# Designing a nanobody against a bacterial four-helix bundle protein

Our target, a four-helix bundle protein from bacteria, has this sequence: MEKAKRFEDLWIWQQARELVKEVYSDFGPGSSASRDYGFKDRIQRASVSVMNNIAEGFERYSNAELARFLDIAKGSCGEVRRLYYTAEDLNYLSSETADQRRTVAKKISGGIASLATHVRSN

Our starting binder, a nanobody, has this one: EVQLVESGGGLVQPGRSLTLSCAASGFSVEFYRMGWYRQAPGKQRELVAAINPFTTYYADSVKGRFTISRDNAKNSIYLQMNSLRPEDTALYYCARLYYSFSTDAVVWGQGTQVTVSS

Backbone model:
């Protein structure tokens, strides 16, 4: 198997995986948001969607399809970033932690966009 | 075919500088974690520096003296080695790194020798 084409080797996927762990930790049992089930469900699903859509794109036949899935992943990444403003406003976590999470999401989003541009150009 | 070709090694005096280059083909360095390893005689290969667009990593022994960089247009990575010491003497390898959990680098070059001596 050619290891150069595995989604696990992409740094954007690796960082998305780390972000998922942070989201579940931030809003898990015992957190300030533990009883806000709607918020937890939405941000957790959005974070997993980033990972899943990057990986799903690699299951497709063409670069055009891969780019489309990367666009979906980017949208989900933006949703995570946006929801950390909500979490901060509701005092579910510190402003420092929320800012750190948004910065991670922004960097992942930039990397997804770069890959999408790359695959559309080639 | 995935390939990494290192260059820029040589014999230098302590305190001097050297720049290593690594040209990649068969994949785009922008989307992967890339790094430099080194292996001194009788020692195990060690990770010296690594880079992706998100972060950089440096081994404590080189922090502040070595700088890793990436040039996407040339599909290359570089290692700027300043204030070289005799203990930096090693065969230096460019590598594409796995995500860290249990696996060494996937792809290695042939290596370029750096020798630091008077």
């Amino acid at each position: 198997m050619e290891k150069a084409k595995r989604f696990e080797d992409l740094w954007i996927w690796q960082q998305a995986r780390e972000l998922v762990k942070e989201v579940y930790s931030d809003f898990g049992p015992g957190s300030s948001a533990s009883r806000d089930y709607g918020f937890k469900d939405r941000i957790q699903r959005a974070s997993v969607s980033v990972m899943n859509n990057i990986a799903e794109g690699f299951e497709r036949y063409s670069n055009a399809e891969l780019a489309r899935f990367l666009d979906i992943a980017k949208g989900s990444c933006g949703e995570v970033r946006r929801l950390y403003y909500t979490a901060e406003d509701l005092n579910y976590l510190s402003s420092e932690t929320a800012d750190q999470r948004r910065t991670v999401a922004k960097k992942i989003s930039g990397g997804i966009a770069s890959l999408a541009t790359h695959v559309r150009s080639n | 075919e995935v390939q990494l070709v290192e260059s820029g090694g040589g014999l230098v005096q302590p305190g001097r500088s050297l720049t290593l280059s690594c040209a990649a083909s068969g994949f785009s360095v922008e989307f992967y974690r890339m790094g430099w390893y080194r292996q001194a005689p009788g020692k195990q290969r060690e990770l010296v520096a690594a880079i992706n667009p998100f972060t950089t990593y440096y081994a404590d022994s080189v922090k502040g003296r070595f700088t890793i960089s990436r040039d996407n247009a040339k599909n290359s990575i570089y290692l700027q080695m300043n204030s070289l010491r005799p203990e930096d003497t090693a065969l230096y390898y460019c590598a594409r790194l796995y995500y860290s959990f249990s696996t060494d680098a996937v792809v290695w070059g042939q290596g370029t020798q750096v020798t630091v001596s008077s």

Let's look at the site, numbering each chain sequentially rather than by an antibody scheme. Target W11 sits in the middle. Binder E30 and F31 in CDR1 hydrogen-bond to it through backbone atoms, while N52, P53 and F54 in CDR2 pack against it. CDR1 also reaches the target helix carrying S114, L115 and H118, and CDR3 lies along the target's largely polar N-terminal stretch. Every structure and outcome here is a computed prediction, plausible but unverified by experiment.

1. We begin with Y98A in CDR3, where the tyrosine rests against target R6 and D9. So, Y98A versus the starting design: the variant is predicted to bind tighter, and it becomes the current lead. The alanine only grazes target D9. Binder Y32 and R96 lose their hydrogen bonds to the target backbone, and R96 its salt bridge to target D9. In exchange, binder Y99 gains a backbone hydrogen bond to target D9 and packing against W13. Removing the ring probably lets the loop settle differently.

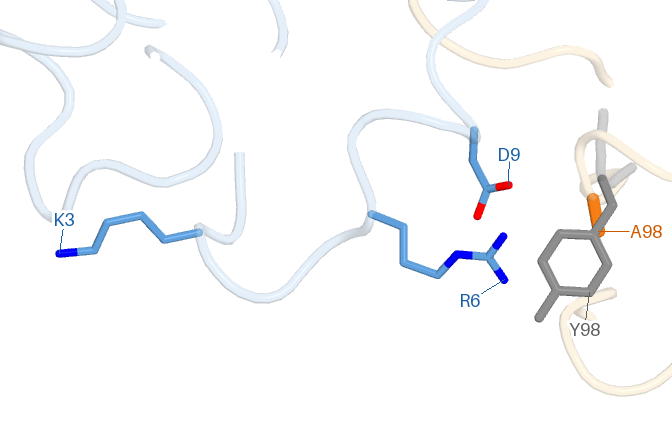
Y98A beside target K3, R6 and D9, with the old side chain gray, the new one orange and target residues blue. The close-ups each come from a single predicted structure, whose polar contacts are dashed; the discussion ignores those that don't recur across predictions.

2. Next comes R33N+A105G+V106T. Binder R33 in CDR1 and V106 in CDR3 have no lasting contact, and A105 brushes target R6. With these changes, the complex is expected to form more readily, and all three carry forward. N33 now hydrogen-bonds to target Q14, while G105 and T106 hold nothing. The short amide may suit Q14 better than a long arginine does, though we cannot credit it alone.

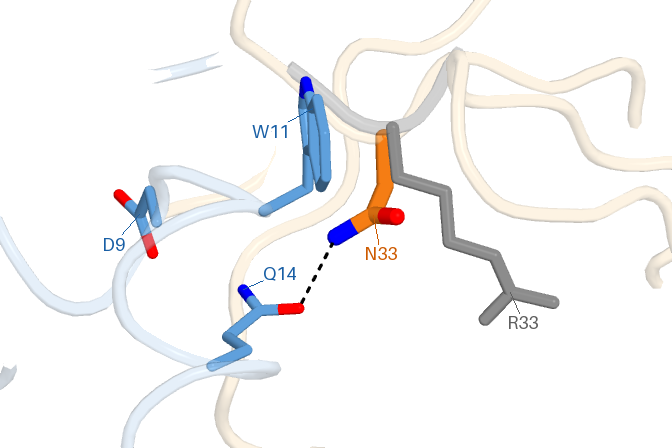
R33N with target D9, W11 and Q14.

3. Now take E30Q+N33G+Y99F. Binder E30 hydrogen-bonds to target S114, and N33 to target Q14. Binder Y99 lies against target E8, W13 and Q14 and bonds to R17. We annotate this set as affinity-reducing in the prediction, and the current lead stays. The bonds to S114, Q14 and R17 disappear, along with the W13 packing, while the backbone bonds survive. Each change removes or alters a polar group, and their combined loss is the likely cost.

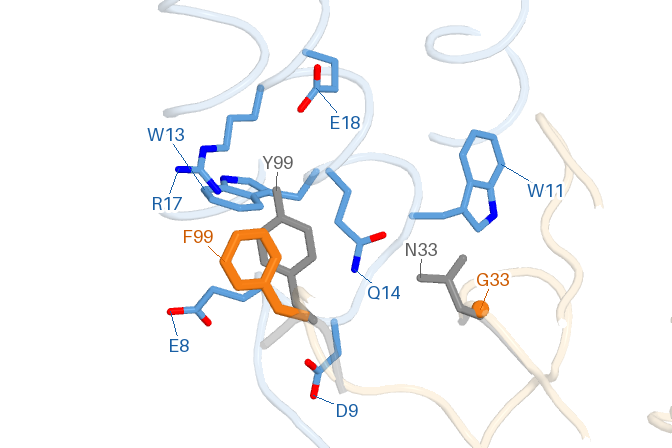
Y99F and N33G among target E8, D9, W13, Q14 and R17.

4. In CDR2 we have N52W, replacing an asparagine that sits against target W11. So, N52W versus the current lead: the variant is predicted to bind far weaker, and is dropped. The tryptophan finds no stable contact, binder F54 leaves target V104, and binder E30 loses its bond to target S114. New contacts with target K3 and A4 do not compensate. The large ring probably has no room beside W11 and shifts the binder.

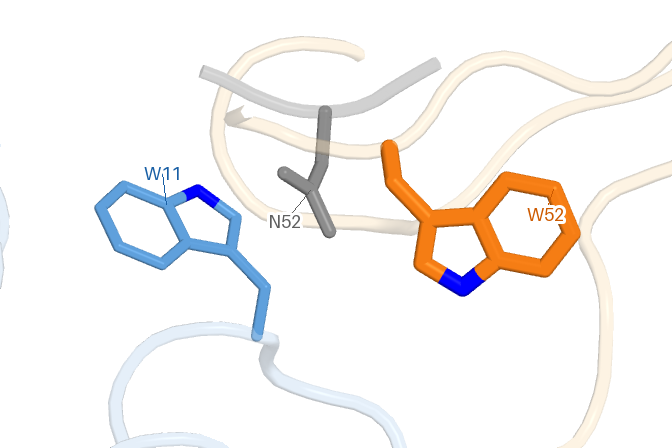
N52W next to target W11.

5. Consider S28A+E30D+A98P+T103L. Binder S28 skims target H118, E30 bonds to target S114, A98 skims target R6 and D9, and T103 has no regular partner. With these changes, the complex is expected to form less readily, so none is kept. D30 loses the S114 bond and binder Y99 loses target W13, while the other new residues add nothing. Aspartate may be too short to reach, and proline may constrain CDR3, but we cannot separate those effects.

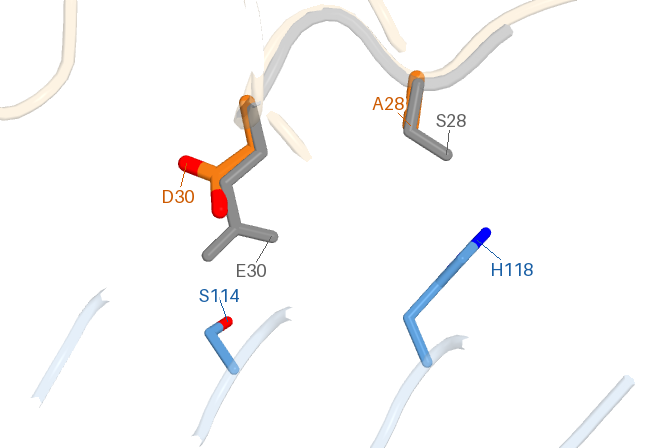
E30D and S28A with target S114 and H118.

6. The next variant is S28Y+P53Y+A98H. Binder P53 packs against target W11, while S28 and A98 have just the light contacts we saw. The predicted annotation is affinity-reducing, and the current lead stands. Yet contacts are gained: Y28 meets target H118 and bonds to N122, and Y53 reaches target K107 as well as W11. H98 stays in light contact. Meanwhile, binder N52, F54 and Y99 lose their packing on target W11, V104 and W13, respectively. The bulkier residues seem to buy new contacts at the expense of the existing fit.

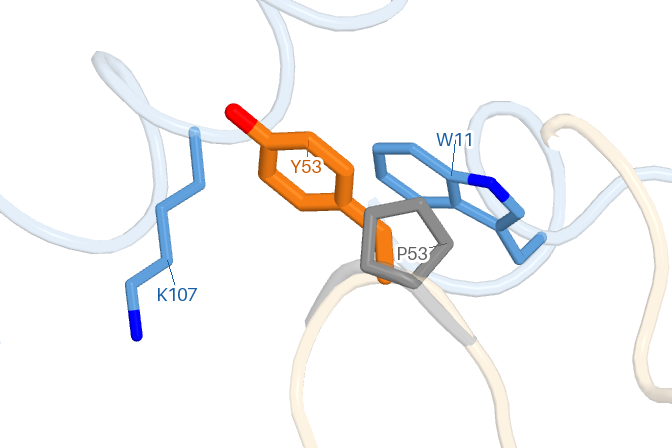
P53Y with target W11 and K107.

7. Now S28A+T55K+S100G+T103E. Binder S28 brushes target H118, and the others, T55 in CDR2 and S100 and T103 in CDR3, make no sustained contact. So, this variant versus the current lead: it is predicted to bind tighter, and all four changes carry forward. A28 still brushes H118, K55 just reaches target Q15, and G100 and E103 remain unengaged. The contacts do not explain this gain.

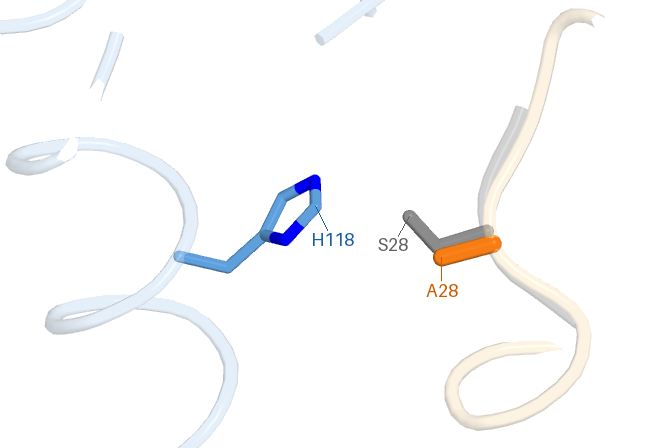
S28A beside target H118.

8. We turn to G26S+F31D+N52D+F54N. Binder G26 in CDR1 grazes target E2, and F31 lies on target S114, L115 and H118. Binder N52 and F54 meet target W11, with F54 also covering target Q15, V104 and K107. With these changes, the complex is expected to form far less readily, and the variant is set aside. No reliable binding arrangement emerges, so we have no new contacts to read. Trading two aromatic rings for small polar groups plausibly strips away the main hydrophobic packing.

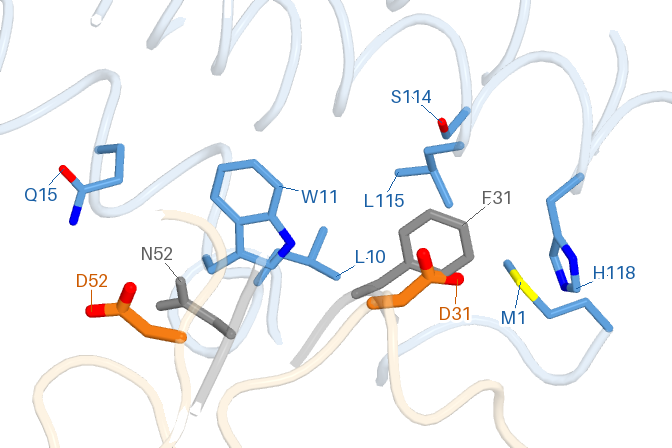
F31D and N52D, laid onto the earlier design's pose, with target W11, Q15, S114, L115 and H118.

9. Back in CDR3 we have Y99A. The tyrosine packs against target E8, W13 and Q14, bonds to R17, and makes a backbone bond to D9. Our annotation is roughly affinity-neutral, as computed, and the current lead keeps its tyrosine. Alanine retains only the E8 packing and the D9 bond. This suggests that the ring adds little net benefit, and that variant 3 may have suffered mainly from its CDR1 changes.

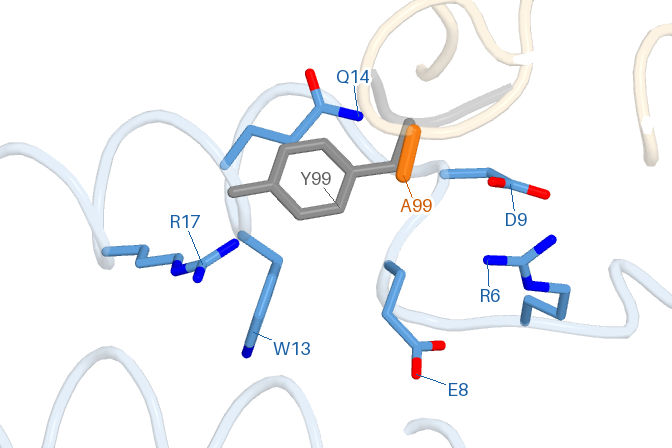
Y99A with target E8, D9, W13, Q14 and R17.

10. Next is F31W, at the phenylalanine resting on target S114, L115 and H118. So, F31W versus the current lead: the variant is modelled as binding weaker, and F31 stays. Tryptophan keeps the backbone bond to target W11 and the packing on L115 and H118, but loses S114. Because this change stands alone, we can infer that being aromatic is not enough: the smaller ring appears to fit this helix better.

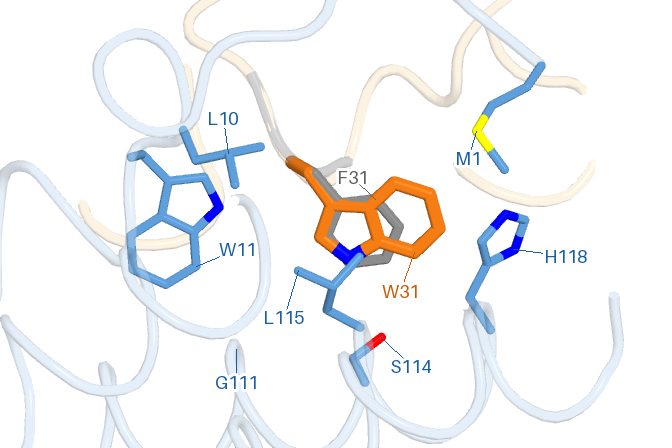
F31W with target W11, S114, L115 and H118.

11. Now N33Q+F101S+E103D+T106V. Binder N33 bonds to target Q14, and the three CDR3 residues have no persistent contacts. With these changes, the complex is predicted to form less readily, and the current lead holds. Q33 loses the bond and merely brushes target D9, while the CDR3 replacements gain no partners. Glutamine's extra carbon may misplace the amide, although the other changes could act through loop shape.

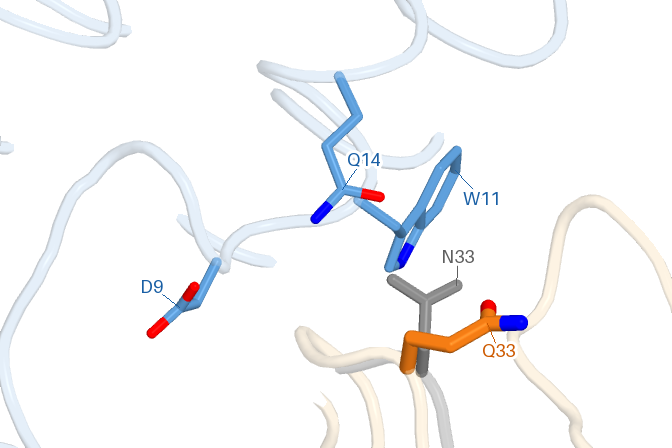
N33Q with target D9, W11 and Q14.

12. G26R+E30I+F31L falls entirely in CDR1. Binder G26 grazes target E2, E30 bonds to target S114, and F31 covers target S114, L115 and H118. The predicted annotation is strongly affinity-reducing, and nothing is kept. R26 has no stable partner, I30 touches S114 without bonding to it, and L31 packs only against L115. Both backbone bonds to target W11 remain, which suggests that they cannot make up for poorly matched side chains.

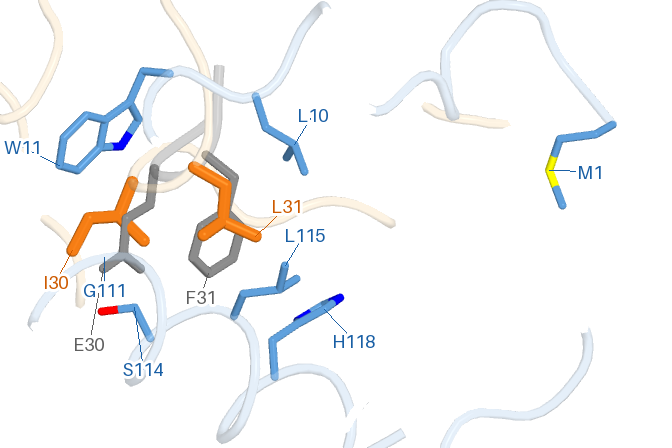
F31L and E30I with target W11, S114, L115 and H118.

13. Consider E30S+F31I+N33D+N52Y. Binder E30 and N33 bond to target S114 and Q14, respectively, F31 lies on the helix around target L115, and N52 meets target W11. So, this variant versus the current lead: it is predicted to bind far weaker, and is discarded. Its position on the target is uncertain. Tyrosine at 52 may crowd W11, as tryptophan seemed to, and the ring at 31 is gone, but no single change can take the blame.

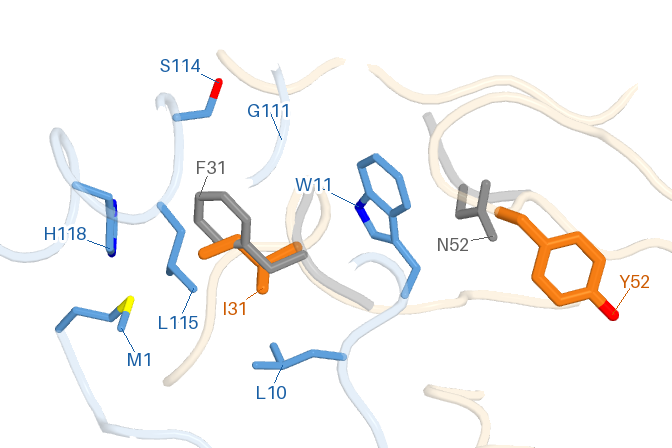
F31I and N52Y, laid onto the earlier design's pose, with target W11, S114, L115 and H118.

14. Next, G26N+Y32R+N33G+P53N. Binder G26 skims target E2, Y32 rests on target D9 and L10, N33 bonds to target Q14, and P53 meets target W11. With these changes, the complex is expected to form far less readily, leaving the current lead in place. The variant cannot be placed with confidence. Disturbing both CDR1 and CDR2 around W11 is a plausible cause.

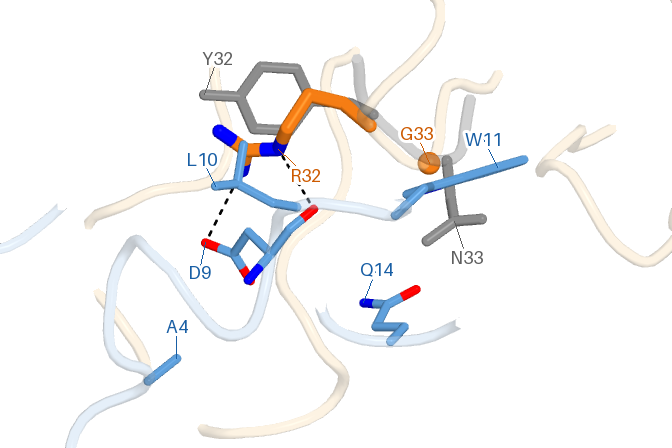
Y32R and N33G with target A4, D9, L10, W11 and Q14.

15. Here is G26D, at the glycine that lightly touches target E2. We annotate it as about affinity-neutral in the prediction, and it is not adopted. Aspartate touches E2 just as lightly, despite their like charges. This edge position is probably exposed enough to tolerate it, hinting that earlier variants altered at 26 suffered mostly from their other changes.

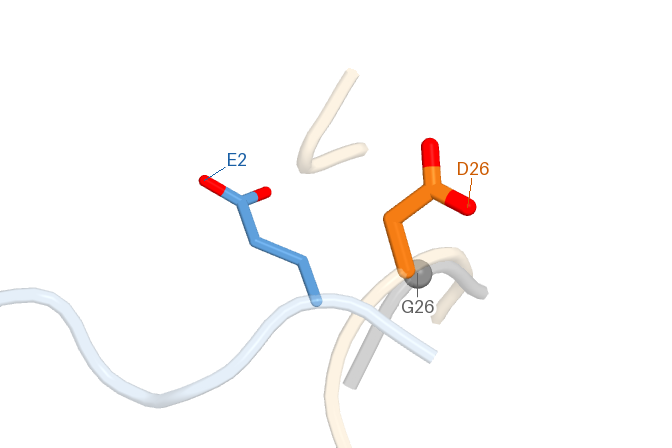
G26D beside target E2.

16. Now G26S+F31W+Y32R+Y99K. Binder G26 sits near target E2, F31 on target S114, L115 and H118, Y32 on target D9 and L10, and Y99 along target E8, W13 and Q14. So, this variant versus the current lead: it is predicted to bind far weaker, and is not kept. We get no dependable picture of its contacts. F31W alone costs less, so the other changes probably contribute. Y32R, shared with variant 14, is a suspect, though it is never tested alone.

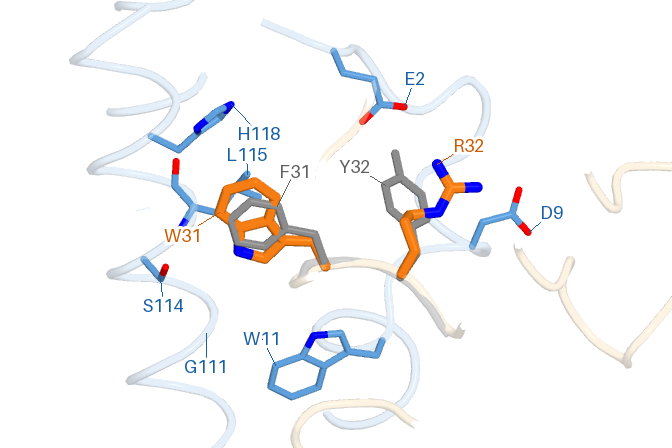
F31W and Y32R with target D9, W11, S114, L115 and H118.

The best design overall is therefore variant 7, which carries S28A+R33N+T55K+Y98A+S100G+T103E+A105G+V106T relative to the start. It is predicted to bind far better than the starting nanobody, with a confidently modelled interface.

Here is its sequence: EVQLVESGGGLVQPGRSLTLSCAASGFAVEFYNMGWYRQAPGKQRELVAAINPFKTYYADSVKGRFTISRDNAKNSIYLQMNSLRPEDTALYYCARLAYGFSEDGTVWGQGTQVTVSS

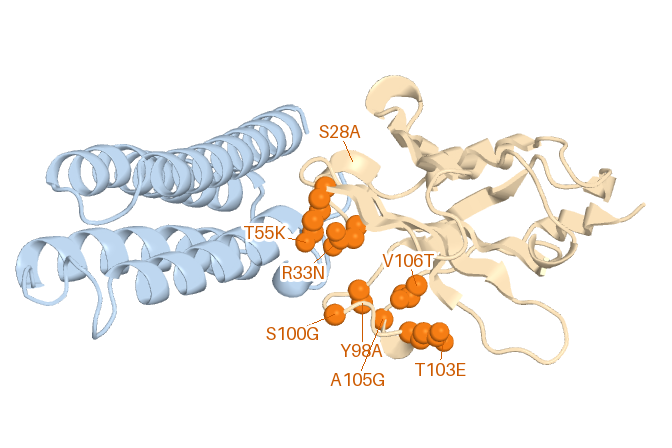
The whole final complex, with the target pale blue, the binder pale orange and side chains that differ from the start as orange spheres.

So what does this target want? The predictions favor a close fit around target W11, with backbone bonds from binder positions 30 and 31, compact N52 and P53, and an aromatic F54 reaching across to target V104 and K107. In CDR1 they favor phenylalanine at 31, glutamate at 30 to bond with target S114, tyrosine at 32 against target D9 and L10, and asparagine at 33 to bond with target Q14. Among these, only the preferences at 31 and 52 rest on single changes.

In CDR3, the predictions favor a small alanine at 98 and a backbone bond from 99 to target D9, while the ring at 99 appears dispensable. They argue against bulky residues at binder positions 52 and 53, against replacing the rings at 31, 32 and 54, and against adding contacts at the edge that disturb the packing around target W11.